# Mutating an antibody Fv against a Microbacterium NifU-type protein

The target is the NIF system FeS cluster assembly NifU C-terminal domain-containing protein from Microbacterium.

Target sequence, possibly a single domain: MQMMSSLIAEVDAALGGLRTALEAGGYGLSVDDVQPDGTVQLAVTAGSEACEECVMPDDMLVLMAERAISERGLALGGVQLRKDWPGK

Starting Fv, numbered sequentially along each chain: VH: EVQLLESGGGLVQPGGSLRLSCAASGFTIRKAELGWVRQAPGKGLEWVSSIIVVFGLIYYADSVKGRFTISRDNSKNTLYLQMNSLRAEDTAVYYCAKIEYKSGSLFFDYWGQGTLVTVSS VL: DIQMTQSPSSLSASVGDRVTITCRASQYLRFGLNWYQQKPGKAPKLLIYSASRLQSGVPSRFSGSGSGTDFTLTISSLQPEDFATYYCQQMDPFTSTFGQGTKVEIK

The two are predicted to dock like this:
Amino acid sequence: MQMMSSLIAEVDAALGGLRTALEAGGYGLSVDDVQPDGTVQLAVTAGSEACEECVMPDDMLVLMAERAISERGLALGGVQLRKDWPGK
Amino acid sequence: EVQLLESGGGLVQPGGSLRLSCAASGFTIRKAELGWVRQAPGKGLEWVSSIIVVFGLIYYADSVKGRFTISRDNSKNTLYLQMNSLRAEDTAVYYCAKIEYKSGSLFFDYWGQGTLVTVSS
Amino acid sequence: DIQMTQSPSSLSASVGDRVTITCRASQYLRFGLNWYQQKPGKAPKLLIYSASRLQSGVPSRFSGSGSGTDFTLTISSLQPEDFATYYCQQMDPFTSTFGQGTKVEIK
Repeated sequence: MQMMSSLIAEVDAALGGLRTALEAGGYGLSVDDVQPDGTVQLAVTAGSEACEECVMPDDMLVLMAERAISERGLALGGVQLRKDWPGK
Repeated sequence: EVQLLESGGGLVQPGGSLRLSCAASGFTIRKAELGWVRQAPGKGLEWVSSIIVVFGLIYYADSVKGRFTISRDNSKNTLYLQMNSLRAEDTAVYYCAKIEYKSGSLFFDYWGQGTLVTVSS
Repeated sequence: DIQMTQSPSSLSASVGDRVTITCRASQYLRFGLNWYQQKPGKAPKLLIYSASRLQSGVPSRFSGSGSGTDFTLTISSLQPEDFATYYCQQMDPFTSTFGQGTKVEIK
């Protein structure tokens, strides 16, 4: 519990740059969970101003998140992405 | 159709600065992904920088980090490469290119004609 | 950093020959491998993307194969207009590395 809460905060911090970039395109990024096997659960949301024509395929976003986490020195499993699209 | 036109190349001394421009037509750069690729005389292609314009996500080759800055002016539909602290090894033809995503892959499908930068005493 | 090694650096072949150029990546390529042709004084031209997909307008004598770390560009019957330098390239996803190039000369 305690270790997992701290790890979620560390992962969230590692993703700050990516979150800021996605917000420029109208998307939100949040950490749902870090599973016991080290798998990071991410949620991506699209606001009403999301850039529909912008290229950010799931596999690219997963890779960018994995790299941001790794660059912070966190040796976690992988990233799983959930898209929470209101009205889509 | 899609066209890219580089300008701003020339002769500059080591330690100097130069700003390259890439005027785009046939698409809106704000919604695009673009890059700079260079080629030293008689040598191969070297990727320099990429930008995902709407997200402001920017990437540089290690050889140019801290010295080169990619930027854009969406109202002029133009991409820029500011090159500072130039070195002899920066001598090259500089190409602007458009990045495409298709069938799970990324590639450069449209290139400008290139502009020559010569760094020499 | 992903290194791309092309082989050979140059080759000479006759019109009608089958030409094979190889490219090896230092790591598994997640976003495929691309091939470009460049003639003197010209910008590169895309031939193949995603290892094996032929770009529109490229003659069918060009083909690509491979996966993971080992890739091949083949020209099934070399034509005089195929005299050029060929580059492999990876994107990951928006950083990139090119091979050093293979110069194809017509005998």

All structures and binding outcomes here are computed predictions, not measurements.

## 1. VH E33Y and VH F107Y

Neither VH Glu33 in CDR-H1 nor VH Phe107 in CDR-H3 holds a steady contact with the target. What the pair does is boost predicted binding, and it becomes the current lead. Tyr33 grazes target Val55, Met56, Pro57 and Met60, while Tyr107 stays out of contact. A ring plausibly suits this nonpolar patch better than a carboxylate, but neither mutation can be credited alone.

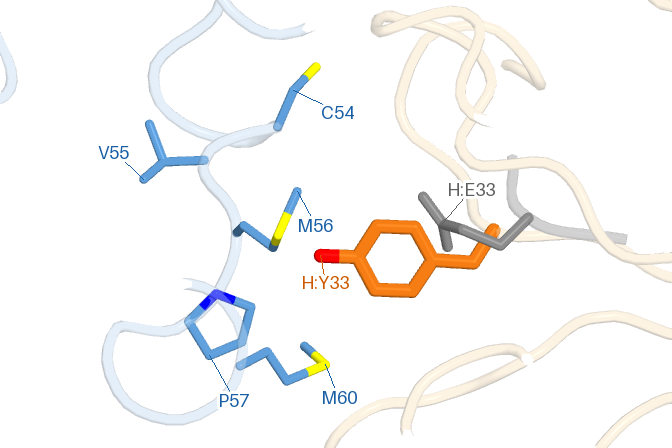
VH E33Y beside target Cys54, Val55, Met56, Pro57 and Met60, with the old side chain gray, the new one orange and target residues blue. The close-ups each come from a single predicted structure, whose polar contacts are dashed; the text goes by what most predictions agree on, which may be fewer bonds.

## 2. VH Y59F

VH Tyr59 in CDR-H2 lightly brushes target Met64. According to the prediction, the Y59F variant binds about as well as the current lead, which stays in place. Phe59 rests more fully against Met64, but neither this contact nor the lost hydroxyl appears to matter much.

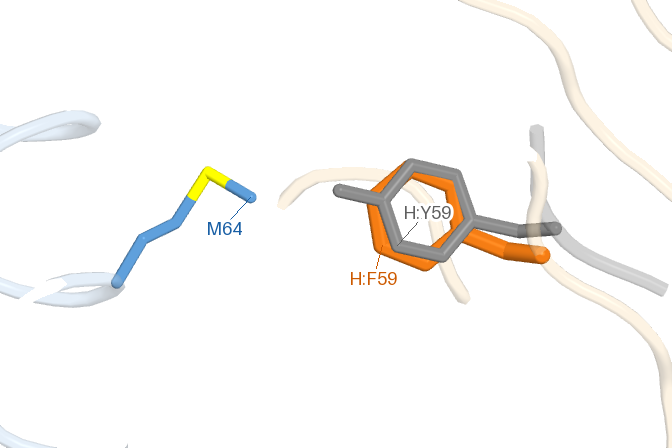
VH Y59F with target Met64.

## 3. VH F55V and VL P93W

VH Phe55 in CDR-H2 fits among target Ala21, Leu22, Gly25, Tyr27, Cys54 and Met56. VL Pro93 in CDR-L3 lies against target Met60 and Leu63. The pair seems to diminish predicted affinity and is dropped. Val55 keeps only Ala21 and Met56, whereas Trp93 adds Met64 and Arg67, and several neighboring contacts shift. Underfilling the site at VH 55 is a likely cost, although the tryptophan may contribute too.

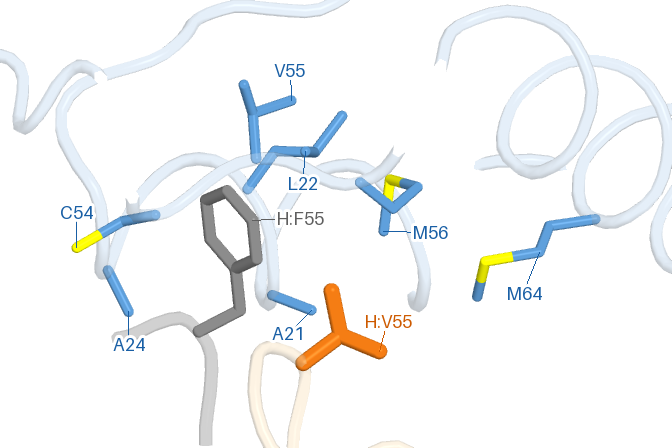
VH F55V with target residues including Ala21, Leu22, Cys54 and Met56.

## 4. VL P93D

This mutation changes only VL Pro93, which contacts Met60 and Leu63 on a target helix. The predicted result is a large regression from the current lead, and it is discarded. The variant cannot be placed reliably on the target, so its contacts are unknown. A charge would probably be poorly tolerated against these hydrophobic residues, and the loop also loses proline's rigidity.

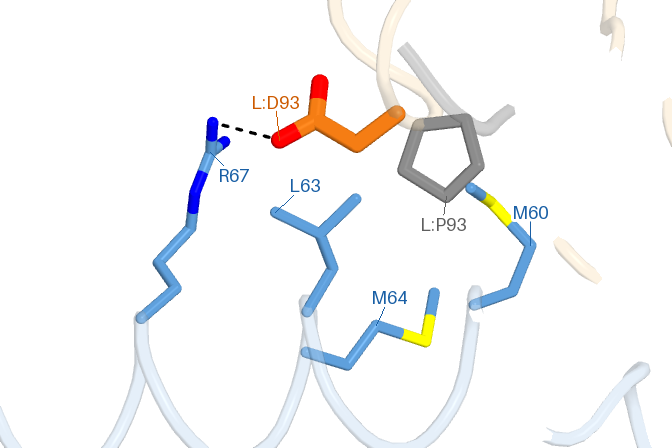
VL P93D with target Met60, Leu63, Met64 and Arg67.

## 5. VL P93T

Threonine, small and uncharged, replaces the same proline against target Met60 and Leu63. With P93T, predicted binding suffers greatly, and the proline stays. Again no dependable binding position emerges, so charge alone cannot explain the sensitivity of this site. Proline may supply both a nonpolar surface and the loop shape that presents it.

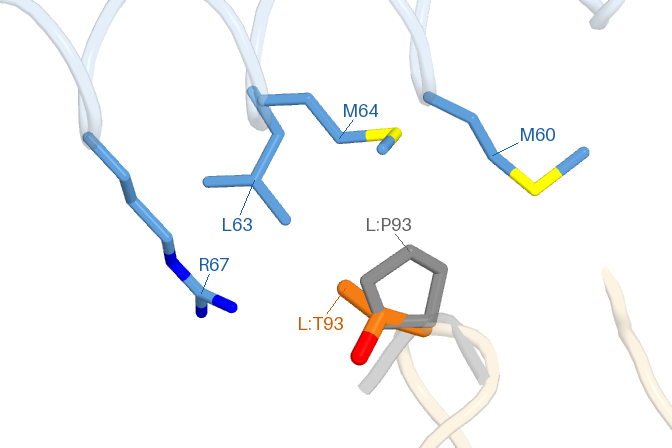
VL P93T, laid onto the earlier design's pose, with target Met60, Leu63, Met64 and Arg67.

## 6. VH Y59H and VH L106A

VH Tyr59 skims target Met64, and VH Leu106 in CDR-H3 leans on target Met60. What these mutations do is reduce predicted binding, so neither is kept. Both new residues lack steady contacts, although VH Tyr33, Leu57 and Tyr101 each gain one. The loss of leucine's hydrophobic cover on Met60 is a reasonable but unisolated explanation.

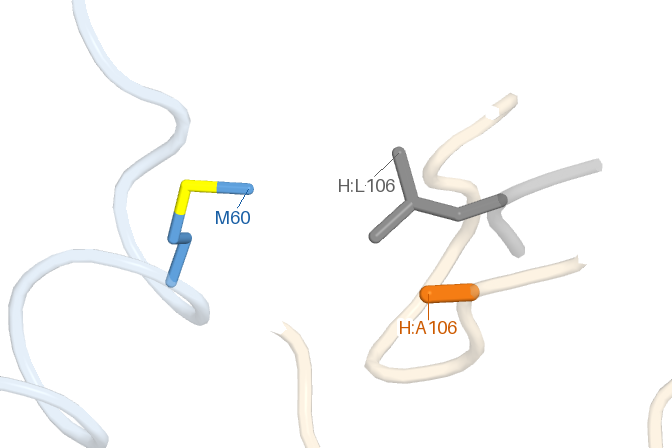
VH L106A with target Met60.

## 7. VL D92A

VL Asp92 in CDR-L3 engages target Arg67 through a salt bridge and a backbone hydrogen bond. According to the prediction, the D92A variant binds worse than the current lead, and it is set aside. Ala92 retains the backbone bond but cannot pair with the arginine's charge, which probably accounts for the decline.

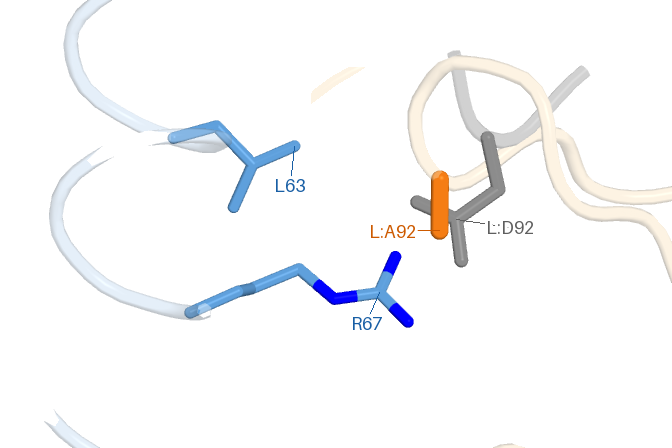
VL D92A with target Leu63 and Arg67.

## 8. VH F55Y

VH Phe55 sits between target Ala21, Leu22, Gly25 and Tyr27 on one side and Cys54 and Met56 on the other. F55Y seems to enhance predicted affinity greatly, and the variant becomes the current lead. Tyr55 preserves most of the packing and forms a hydrogen bond to the backbone of Cys54, while VH Tyr101 gains contact with target Asp59. The hydroxyl likely satisfies a polar backbone group in an otherwise largely nonpolar site.

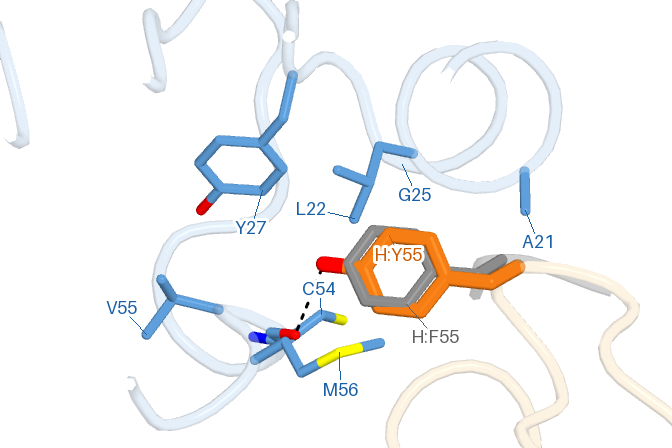
VH F55Y with target residues including Ala21, Leu22, Gly25, Tyr27, Cys54 and Met56.

## 9. VL F31S

VL Phe31 in CDR-L1 covers target Asp59, Met60 and Leu63. The model shows a large regression from the current lead, which is retained. Ser31 only just reaches Leu63, and contacts rearrange in both chains, with VH Tyr55 losing target Tyr27. Serine is probably too small and polar to replace the ring on this helix face.

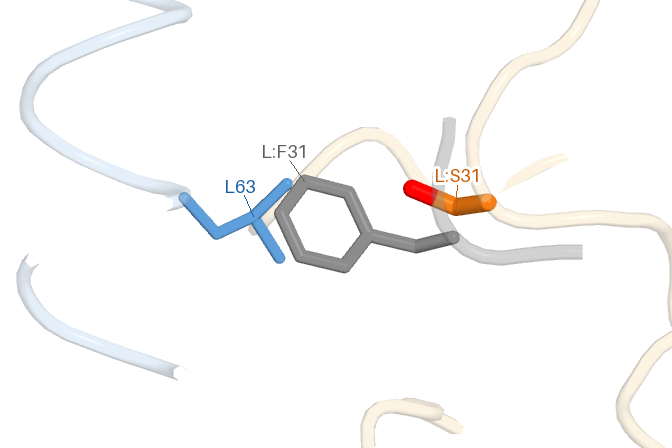
VL F31S with target Leu63, the old binder laid onto the new pose.

## 10. VL R30K and VL D92L

VL Arg30 in CDR-L1 touches target Leu63 and forms a salt bridge with Glu66, while VL Asp92 pairs with target Arg67. For this combination, predicted binding suffers heavily, and it is not carried forward. Despite its charge, Lys30 misses Glu66 and merely grazes target Asp59. Leu92 keeps the backbone bond and lies along Arg67. That packing apparently cannot offset the loss of both salt bridges.

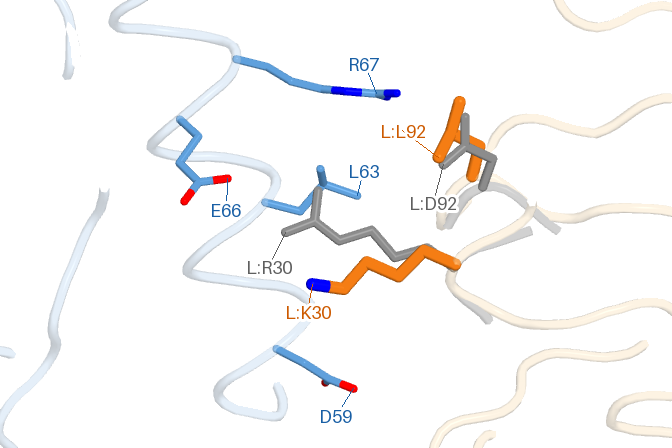
VL D92L and VL R30K with target Asp59, Leu63, Glu66 and Arg67.

## 11. VH Y55V and VL F94D

VH Tyr55 fills its site and bonds to the target Cys54 backbone, and VL Phe94 in CDR-L3 rests on target Met60 and Met64. What the pair does is sharply reduce predicted binding, so the current lead stands. Val55 again reaches only Ala21 and Met56. Asp94 gives up both methionines and brings a negative charge close to target Glu71. Lost packing, the lost hydrogen bond and repulsion could all contribute.

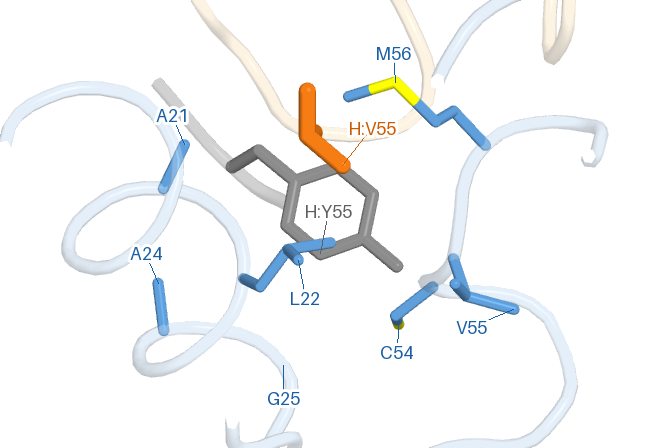
VH Y55V with target residues including Ala21, Leu22, Gly25, Cys54 and Met56.

## 12. VL D92A

The mutation from trial 7 is now made alongside VH Tyr55, with VL Asp92 still paired to target Arg67. According to the prediction, this variant binds far worse than the current lead, and Asp92 is kept. As before, the backbone bond survives without the salt bridge, but VH Tyr101 and VL Phe31 also lose target Asp59. The charge pair may help seat the neighboring loops in this design.

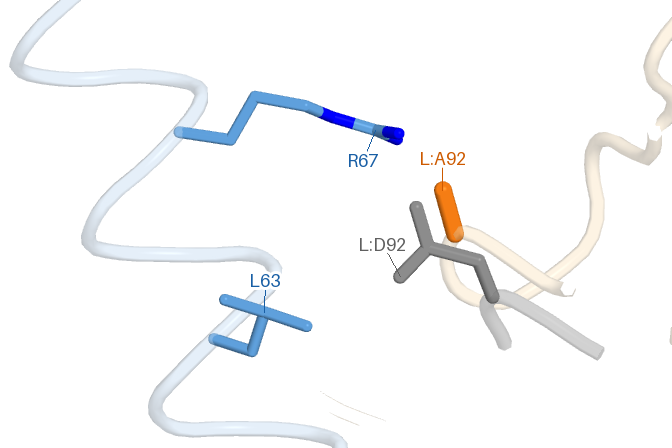
VL D92A with target Leu63 and Arg67.

## 13. VH G104S and VL A51N

VH Gly104 in CDR-H3 makes marginal contact with target Asp59, and VL Ala51 in CDR-L2 has no steady partner. The pair seems to enhance predicted affinity and becomes the current lead. Ser104 remains only just in touch with Asp59, and Asn51 has no steady contact either. A serine hydroxyl could suit the nearby carboxylate, but the contacts do not explain the gain.

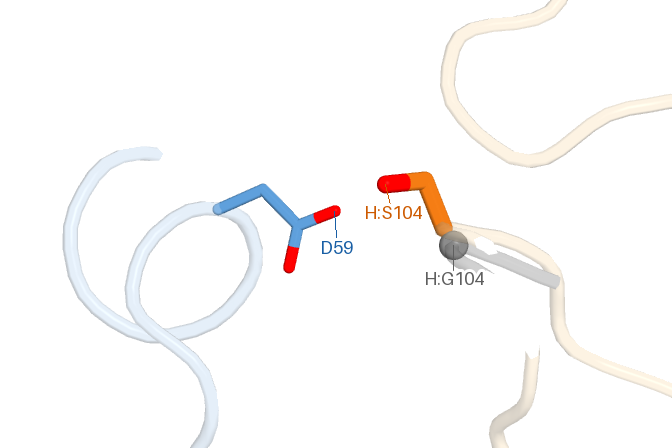
VH G104S with target Asp59.

## 14. VH Y55F and VH Y107F

Both mutations restore starting residues. VH Tyr55 bonds to the target Cys54 backbone, whereas VH Tyr107 has no steady contact. The computed outcome is a large regression from the current lead, so both tyrosines remain. Phe55 keeps the packing but loses the hydrogen bond, Phe107 stays out of contact, and VL Phe94 loses target Met64. Read with trial 8, this points to the Tyr55 hydroxyl, though an indirect role for position 107 remains possible.

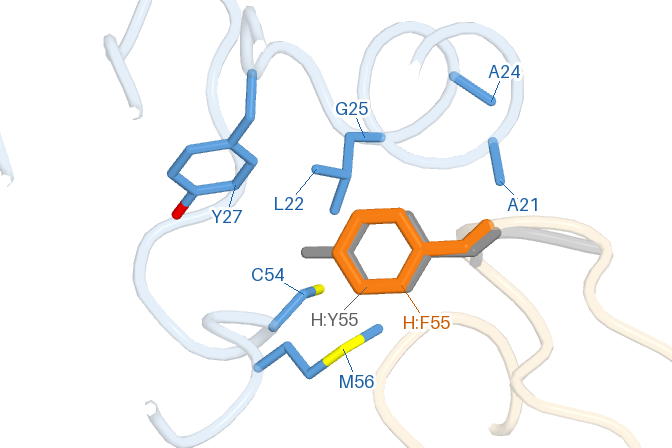
VH Y55F with target residues including Ala21, Leu22, Gly25, Tyr27, Cys54 and Met56.

## 15. VH I52W

VH Ile52 in CDR-H2 only brushes target Met56 and Met64. With I52W, predicted binding improves, and the variant becomes the current lead. Trp52 settles against Met56 and Met60, while VH Lys31, Tyr55 and Leu57 gain target Cys51, Cys54 and Met64, respectively. The indole likely fills space left open among the methionines. The gain comes even though VL Arg30 loses target Leu63 and VL Asp92 loses both bonds to Arg67, so that salt bridge is not needed in every arrangement.

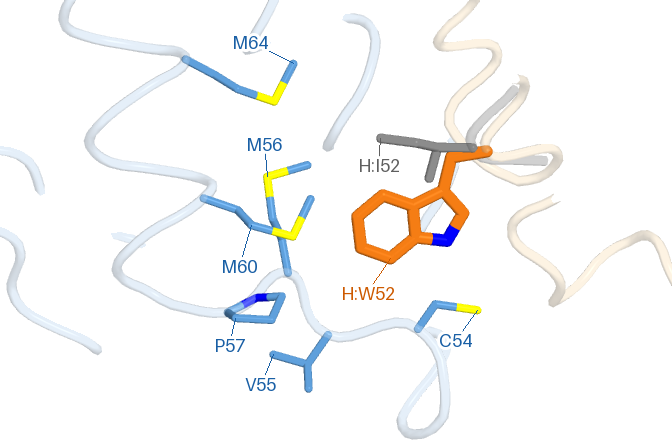
VH I52W with target residues including Met56, Pro57, Met60 and Met64.

## 16. VH L106Y and VL R30Y

VH Leu106 contacts target Met60, and VL Arg30 pairs with target Glu66. What these mutations do is greatly reduce predicted binding, and both are dropped. Tyr106 still meets Met60, but VH Tyr33 and Tyr101 no longer do, and VH Ser104 loses the hydrogen bond it now makes to target Asp59 in the current lead. Tyr30 has no steady contact. Crowding around Met60 and the missing salt bridge are both plausible causes.

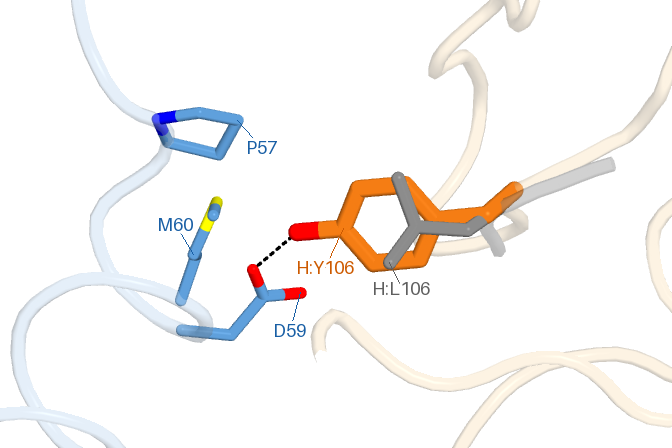
VH L106Y with target Pro57, Asp59 and Met60.

## The final design and what the target favors

The best design is the lead from trial 15, carrying VH E33Y, I52W, F55Y, G104S and F107Y with VL A51N. It is predicted to bind far better than the starting Fv, with a confidently modelled interface.

Final sequences: VH: EVQLLESGGGLVQPGGSLRLSCAASGFTIRKAYLGWVRQAPGKGLEWVSSIWVVYGLIYYADSVKGRFTISRDNSKNTLYLQMNSLRAEDTAVYYCAKIEYKSSSLYFDYWGQGTLVTVSS VL: DIQMTQSPSSLSASVGDRVTITCRASQYLRFGLNWYQQKPGKAPKLLIYSNSRLQSGVPSRFSGSGSGTDFTLTISSLQPEDFATYYCQQMDPFTSTFGQGTKVEIK

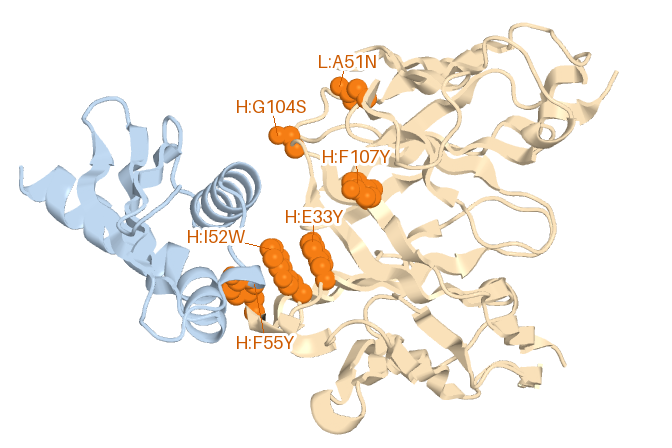
The final complex, with the target pale blue, the binder pale orange and side chains that differ from the start as orange spheres.

The predictions favor broad nonpolar coverage of target Met56, Met60, Leu63 and Met64, supplied mainly by VH Tyr33, Trp52, Tyr101 and Leu106 and VL Phe31, Pro93 and Phe94. The clearest single gain is tyrosine at VH 55, whose ring fills the site by target Ala21 to Tyr27 while it bonds to the Cys54 backbone. Tryptophan is favored at VH 52, a large hydrophobic ring at VL 31 and proline at VL 93. VH 59 accepts tyrosine or phenylalanine.

Around this core, the model pairs VH Lys31 with target Glu53, VL Arg30 with Glu66, and VH Tyr101 and Ser104 with Asp59. Aspartate is favored over alanine at VL 92, although its salt bridge to Arg67 is absent from the final model.

The predictions argue against shrinking the core aromatics, replacing VL Pro93 or putting acidic residues on the hydrophobic helix face. Changes at VH 106, VL 30 and VL 94 also accompany predicted losses, though each is tested only with a second mutation.